# Recognition of a LuxR family regulator by an antibody Fv

The surface covered by this antibody was a patch of helices and loops on a LuxR family transcriptional regulator from Actinomycetes. It mixed arginines and glutamates with nonpolar leucines, valines and prolines.

Target sequence: MAAVAPGPLSALTPQQLRVARHVAEGLTNREVAAVLALSHRTVDHHLRNVFAALGIRSRVQLVHALIPLSPRPAEARR

Starting design: VH: QVQLVQSGAEVKKPGSSVKVSCKVSGGIFGNTAMNWVRQAPGQGLEWMGRILIIYGITNYAQKFQGRVTITADESTSTAYMELSSLRSEDTAVYYCARRSRSPISSIWGQGTMVTVSS VL: DIQMTQSPSSLSASVGDRVTITCQASQDILFLVNWYQHKPGKAPNLLISDAAFLTTGVPSRFSGSGSGTHFTFTISSLQPEDIATYYCQHTYLLNSITFGQGTKLEIK

Predicted complex (target, then binder):
Amino acid sequence: MAAVAPGPLSALTPQQLRVARHVAEGLTNREVAAVLALSHRTVDHHLRNVFAALGIRSRVQLVHALIPLSPRPAEARR
Amino acid sequence: QVQLVQSGAEVKKPGSSVKVSCKVSGGIFGNTAMNWVRQAPGQGLEWMGRILIIYGITNYAQKFQGRVTITADESTSTAYMELSSLRSEDTAVYYCARRSRSPISSIWGQGTMVTVSS
Amino acid sequence: DIQMTQSPSSLSASVGDRVTITCQASQDILFLVNWYQHKPGKAPNLLISDAAFLTTGVPSRFSGSGSGTHFTFTISSLQPEDIATYYCQHTYLLNSITFGQGTKLEIK
């Protein structure tokens, strides 16, 4: 797999992106809910969908996925 | 109340390094990312980089890549920013900053003046 | 890097005036703009996140709008305590955060 790492912003809805960006700053789901005036359950739902859309399983992976990546020309398939 | 307390002013020669500390007191050290921002005299704010302390993940502005190192020491609740190969244009006030928890806003250190002169 | 250009660089207004500051991004950054207030001798203060979300405790006379490349920050009725320099900041990418040049606001 040398799939270009997904452009993380293009894979997400606006609300999913808001949630993802605040999580990447270290806010807990409840804190994100407070900032965005959403319920905790809604933030949990959005975060699950963010993970699914980006093909990731953890908050650490989410932080890394929000860094822009260029395709690496000689490395297809990881 | 959570406070960010920075180390004192420094005068440095060109070519040397400076390491500014930022101690978190009255709260939890590793909750949100610690950012470093500077302001040169008569200029605007300039973001330098950050560390997401709980994971040790750093991100640096392209301009400072290779000259800046941001670290954290959990045992002393202190974050550090080290800038090497100093030039006169690095004369600035350096701030640490993060998101606060209650209320969710921002908190900033008092600033550290670094003067680079021959 | 993404450049953020503020207009105007400075302005004077009277108490009670509506003040508008704009910020232009060099590329589409969606809604990923923060606005800060920086008073002399104080730390910067986050007023608005994600283009339009008012930080807790910030007076309702402050507002923001915009998306894409053009963003607006408004003070609906200027107060004497609003003397400051105002900055937009994009947070589009974690390794490419940039502030605008700032807008110095003075009271006539």

Every gain, loss or lack of effect described here was a computational estimate, and the structures too were computed rather than measured. The prefixes H: and L: mark the antibody's heavy and light chains, and unprefixed residues belong to the target. Numbering is sequential along each chain. Each candidate was made from, and compared with, the best design so far, called the working design.

## Around His22 and Glu31

The first candidate combined H:R99Y, L:D50G, L:L93E and L:N95S. H:Arg99 and L:Asp50 had hydrogen-bonded to His22, the arginine also touching Leu27, while L:Leu93 and L:Asn95 lay against Pro68. Incorporating these mutations was predicted to reduce affinity sharply, and they were dropped. No reliable bound arrangement emerged, so contacts could not explain the loss.

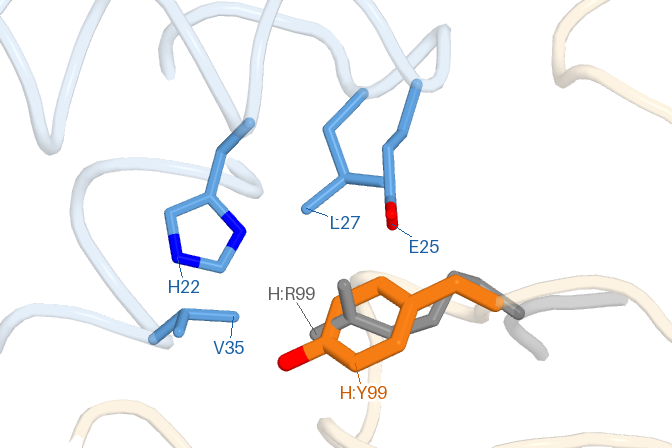
H:R99Y is overlaid on the earlier design's pose, with the old side chain gray, the new one orange, and target His22, Glu25, Leu27 and Val35 blue. Only one of the repeated predictions is pictured each time, with dashes for its possible hydrogen bonds; the text counts only contacts that most of the models share.

H:N31R and H:P103E replaced an asparagine that grazed Gly26 and a proline without lasting target contact. The thing to know about this pair was that it strengthened the modelled interaction, and it entered the working design. H:Arg31 formed a salt bridge with Glu31, whereas H:Glu103 only brushed Val35. Charge pairing plausibly outweighed hydrogen bonds lost at Ala24 and His22, though neither mutation was tested alone.

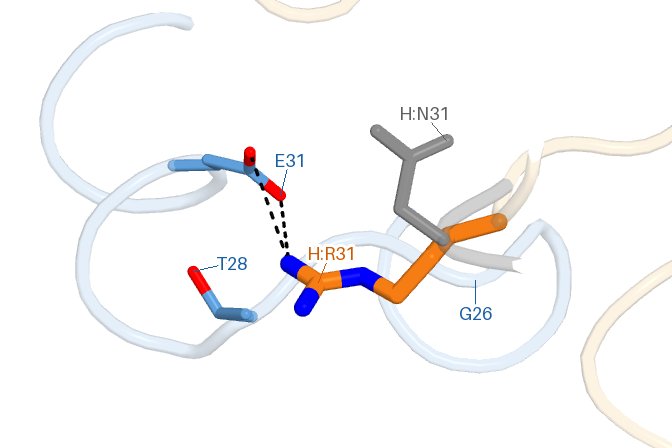
H:N31R is shown with Gly26, Thr28 and Glu31.

Next came H:L52H, H:I104F, L:Y92R and L:N95Q. H:Leu52 had rested on Glu25 and Val63, H:Ile104 on Val35, L:Tyr92 on Leu9 and L:Asn95 on Ile67. The bottom line was poorer predicted binding. H:His52 bonded to the Ala24 backbone and H:Phe104 added contact with His22, but the leucine's packing vanished and both new light-chain residues made only glancing contact. Lost nonpolar packing may have outweighed the gains.

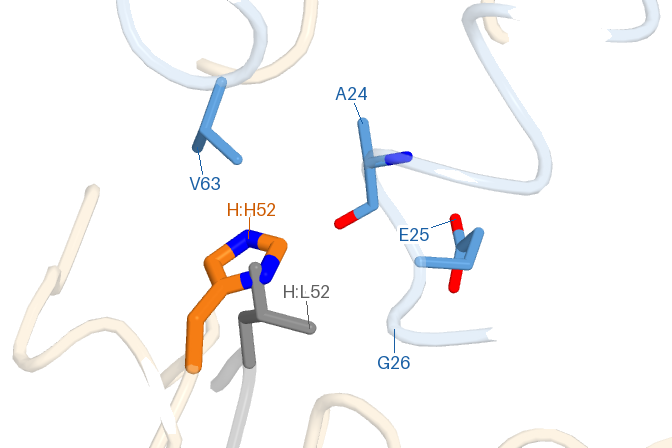
H:L52H is shown with Ala24, Glu25, Gly26 and Val63.

H:T32V and H:R101T altered a threonine that skimmed Glu25 and Leu27 and an arginine salt-bridged to Glu31. The computed call was improved binding, and both were carried forward. H:Val32 stayed peripheral, and H:Thr101 still lay against Glu31. With H:Arg31 already pairing with that carboxylate, a second arginine was perhaps dispensable.

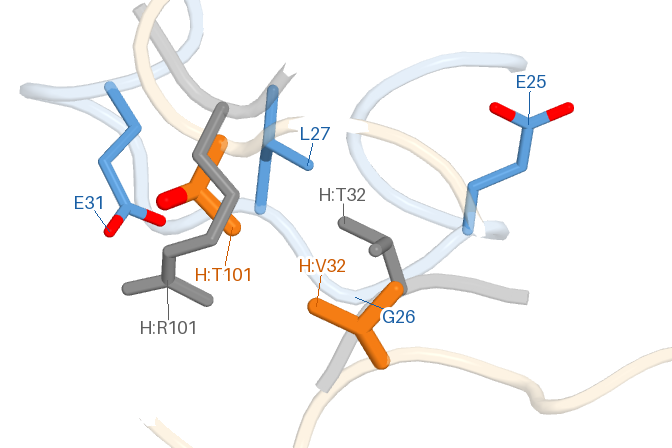
H:R101T and H:T32V appear beside Glu25, Gly26, Leu27 and Glu31.

## Arg21 and the stretch from Val60 to Ile67

H:S102D and L:L94E followed. The serine had grazed Val35, while the leucine covered Leu66 and Ile67 and shared a backbone hydrogen bond with Leu66. Relative to the working design, predicted binding deteriorated. H:Asp102 remained marginal, and L:Glu94 traded the leucine's contacts for a salt bridge to Arg21, apparently a poor substitute for nonpolar packing and backbone pairing.

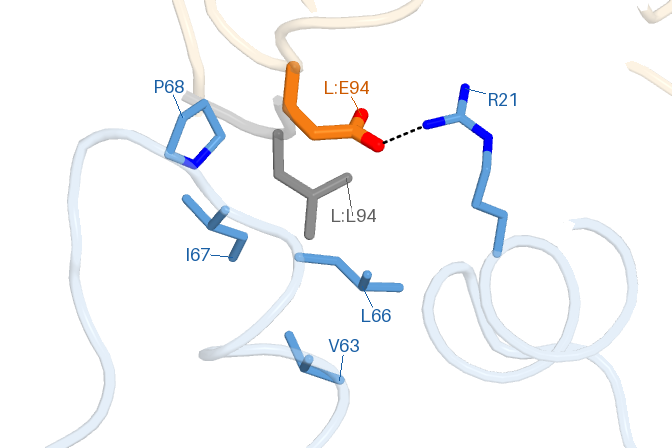
L:L94E is shown with Arg21, Val63, Leu66, Ile67 and Pro68.

H:V32L and L:L32D changed a valine loosely touching Glu25 and Gly26 and a leucine lying on Leu17 and Arg21. Incorporating them lowered the expected affinity. Yet H:Leu32 settled on Gly26 and Leu27, and L:Asp32 formed a salt bridge with Arg21. Losing the Leu17 contact and stripping water from a carboxylate may have cost more than the bridge returned.

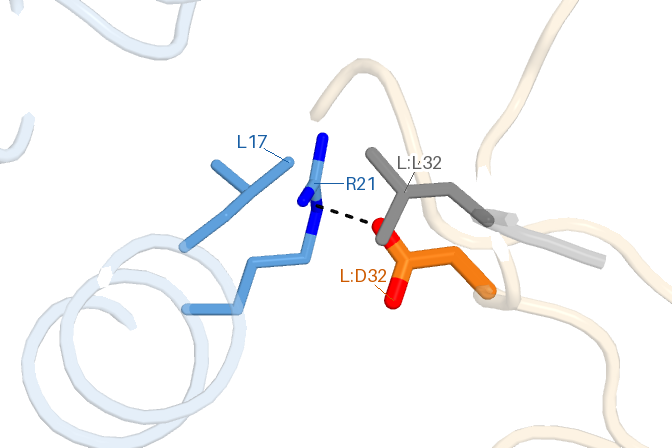
L:L32D appears beside Leu17 and Arg21.

H:Y55F and H:S102V replaced a tyrosine on Val60 and Val63 and the serine at the edge of Val35. The point about this pair was that it left the predicted interaction about the same, and it was not kept. H:Phe55 held both valines and reached Arg59, while H:Val102 stayed marginal. The ring probably mattered more than its hydroxyl.

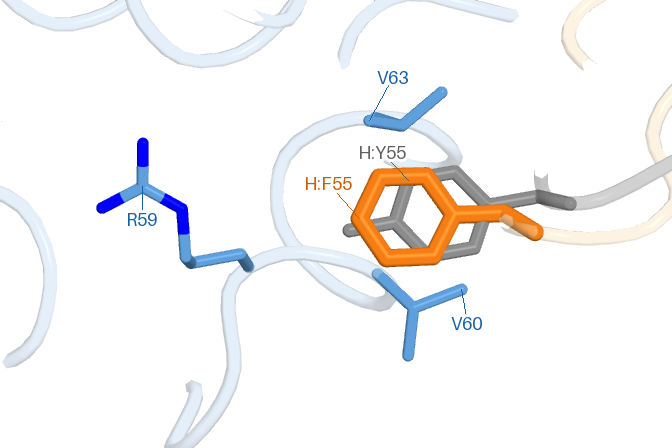
H:Y55F is shown with Arg59, Val60 and Val63.

## The Gly26 loop and the Pro14 helix

Another candidate carried H:R31E, H:T101I, L:F53S and L:T91I. H:Arg31 had engaged the Gly26 backbone, Thr28 and Glu31, H:Thr101 had touched Glu31, L:Phe53 had covered Arg18, and L:Thr91 had made two hydrogen bonds to Arg21. The upshot was weaker modelled binding. H:Ile101 added contact with Leu27, but H:Glu31 faced the like charge of target Glu31, L:Ser53 lost Arg18, and L:Ile91 kept only its backbone bond. Repulsion and lost contacts could both have contributed.

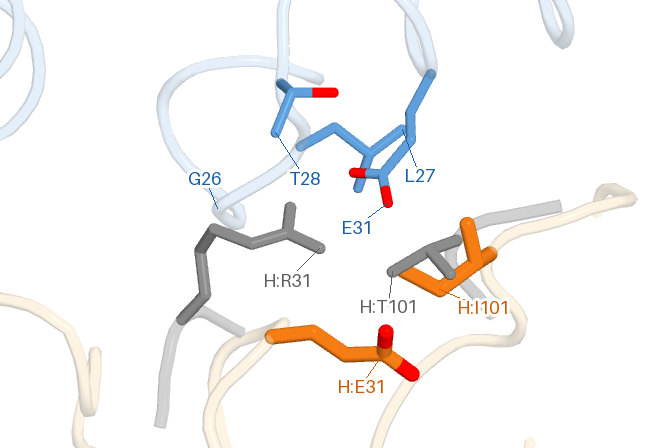
H:R31E and H:T101I appear with Gly26, Leu27, Thr28 and Glu31.

H:R31Y, H:R99L, L:L32Y and L:L94I came together. H:Arg31 had held Gly26, Thr28 and Glu31, and H:Arg99 had held His22, Glu25 and Leu27. L:Leu32 had lain on Leu17 and Arg21, and L:Leu94 on Leu66 and Ile67. The computed call was greatly weakened binding. The complex could not be modelled dependably, leaving the cause unresolved.

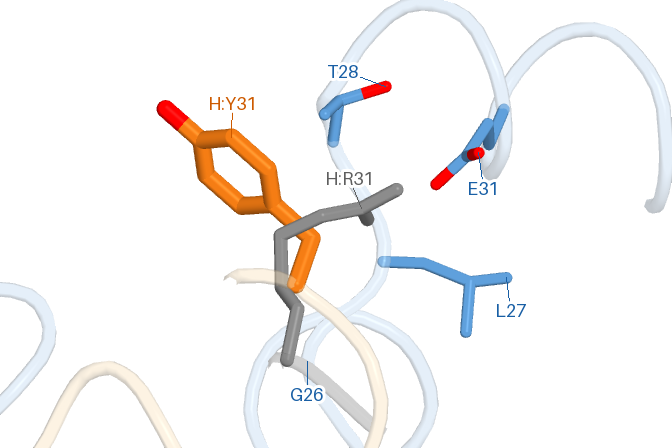
H:R31Y is shown with Gly26, Leu27, Thr28 and Glu31.

H:T58W and L:F31Y changed a threonine with no stable target contact and a phenylalanine spanning Pro14, Leu17 and Arg18. Predicted binding persisted essentially unchanged, and the working design stood. H:Trp58 reached Arg72, and L:Tyr31 added a hydrogen bond to the Pro14 backbone. Packing lost elsewhere, on Val63 and Leu66, may have cancelled these additions.

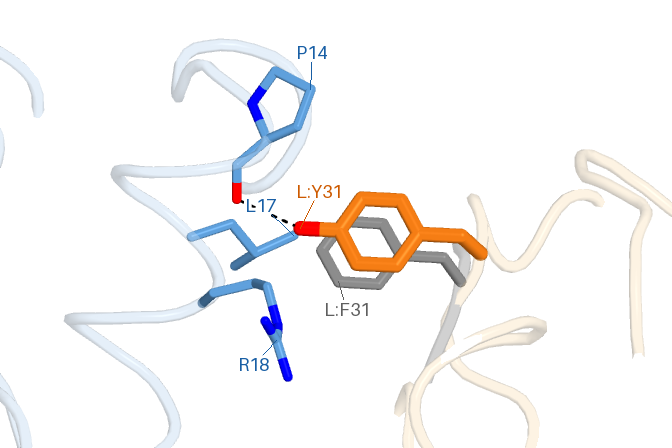
L:F31Y appears beside Pro14, Leu17 and Arg18.

L:F31I and L:F53Y replaced that same phenylalanine and the second one on Arg18. Incorporating them did not appreciably alter computed affinity, and the candidate was set aside. L:Ile31 retained only Leu17, while L:Tyr53 stayed on Arg18, suggesting that L:31 did not strictly need a ring.

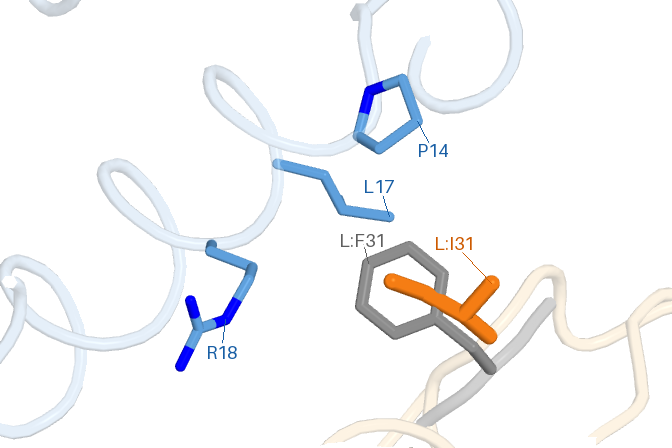
L:F31I is shown with Pro14, Leu17 and Arg18.

H:R31Q, H:V32R, L:L30F and L:L94A altered the arginine paired with Glu31, the valine grazing Glu25 and Gly26, the leucine on Leu9, and the leucine on Leu66 and Ile67. The thing to know was that the modelled interaction became far weaker. H:Arg32 took over the salt bridge and L:Phe30 met Leu17, but H:Gln31 and L:Ala94 scarcely reached the target. Relocating the charge seemingly could not offset the lost packing and backbone bonds.

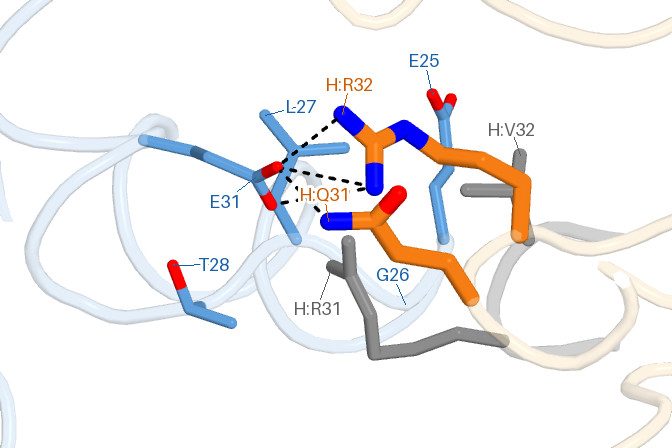
H:R31Q and H:V32R appear with Glu25, Gly26, Leu27, Thr28 and Glu31.

## The amino terminus, Val35 and Glu25

L:D28Y and L:F53Y changed residues resting on Pro6 and Arg18, respectively. The bottom line was little effect on predicted binding, and the working design stayed. L:Tyr53 kept Arg18, while L:Tyr28 lay along Ala3, Val4 and Ala5 and bonded to the Ala3 backbone. Contacts with a presumably flexible tail may have been worth little.

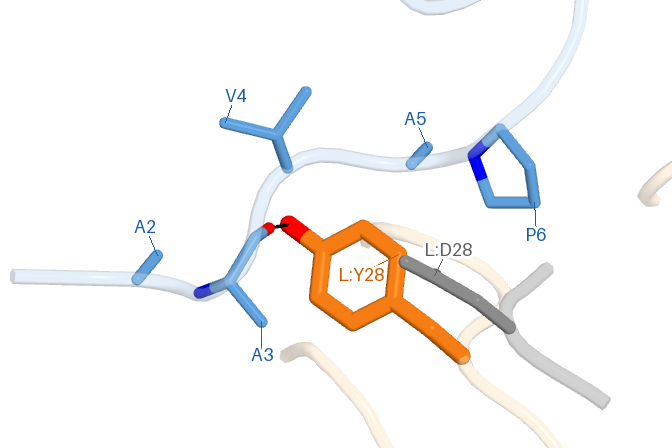
L:D28Y is shown with the target segment from Ala2 to Pro6.

H:I104L was then paired with L:F53Y. The isoleucine had only skimmed Arg18, His22, Val35 and Leu36, and the phenylalanine had covered Arg18. The computed call was improved binding, and both were adopted. H:Leu104 settled against Val35, L:Tyr53 remained on Arg18, and H:Ala33 regained a backbone hydrogen bond with Glu25. Because L:F53Y had appeared in two neutral candidates, a better-fitting leucine was a plausible explanation, though no candidate isolated it.

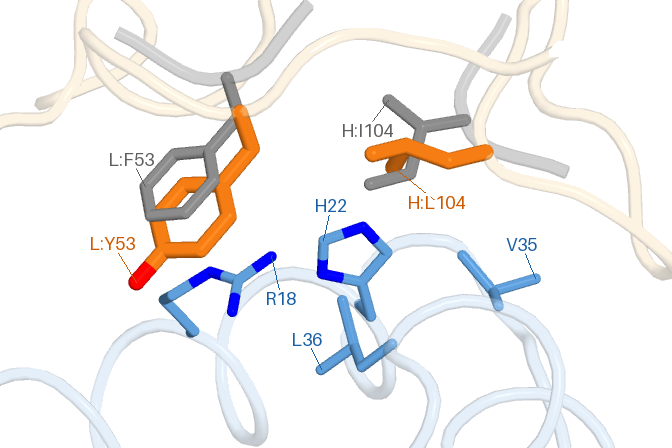
H:I104L and L:F53Y appear with Arg18, His22, Val35 and Leu36.

H:R99P came with L:Y92L, L:L93Y and L:I97Y. H:Arg99 had bonded to His22 and touched Glu25, L:Tyr92 had lain on Leu9 and L:Leu93 on Pro68, and L:Ile97 had lacked a steady partner. Relative to the working design, predicted binding improved, and all four were kept. H:Pro99 only brushed Glu25 and Leu27, L:Leu92 met Pro6, L:Tyr93 covered Pro68, and L:Tyr97 hydrogen-bonded to both Arg21 and Glu25. Broader light-chain contact may have compensated for the arginine, which was dispensable in this setting.

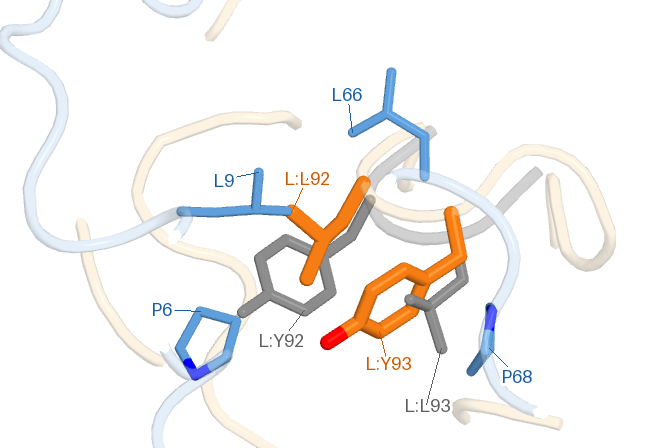
L:L93Y and L:Y92L are shown with Pro6, Leu9, Leu66 and Pro68.

## The interface as a whole

This last candidate was the best overall, with predicted binding far stronger than at the start. It carried H:N31R, H:T32V, H:R99P, H:R101T, H:P103E, H:I104L, L:F53Y, L:Y92L, L:L93Y and L:I97Y.

Final design: VH: QVQLVQSGAEVKKPGSSVKVSCKVSGGIFGRVAMNWVRQAPGQGLEWMGRILIIYGITNYAQKFQGRVTITADESTSTAYMELSSLRSEDTAVYYCARPSTSELSSIWGQGTMVTVSS VL: DIQMTQSPSSLSASVGDRVTITCQASQDILFLVNWYQHKPGKAPNLLISDAAYLTTGVPSRFSGSGSGTHFTFTISSLQPEDIATYYCQHTLYLNSYTFGQGTKLEIK

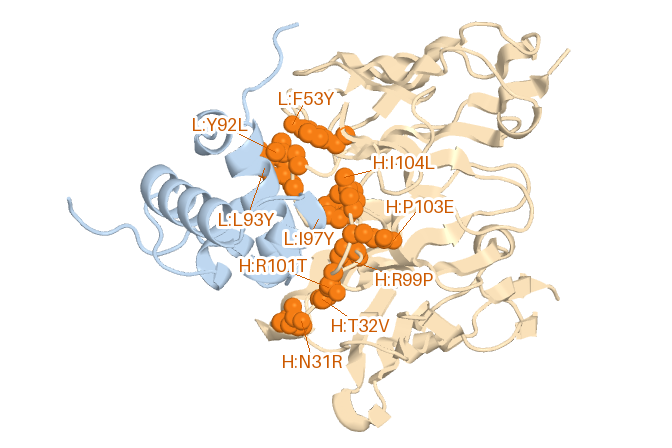
The final complex is shown with the target pale blue, the binder pale orange, and side chains that differ from the start as orange spheres.

The predictions, all drawn from combined mutations, favored a few polar anchors amid nonpolar packing. The anchors were arginine at H:31 for Gly26 and Glu31, and tyrosine at L:97 between Arg21 and Glu25, supported by salt bridges from H:Arg50 to Glu25 and L:Asp50 to Arg18. Leucine suited L:94 against Leu66 and Ile67, L:32 against Leu17 and Arg21, H:52 against Val63, and H:104 against Val35. Aromatic rings suited H:55 over Val60 and Val63, and L:53 over Arg18.

The predictions disfavored candidates that put an acid opposite Glu31, shrank L:94 or L:53, or exchanged the leucine at L:32 or L:94 for a salt bridge to Arg21. Extra contacts with the target's tails alone brought no evident gain in computed affinity.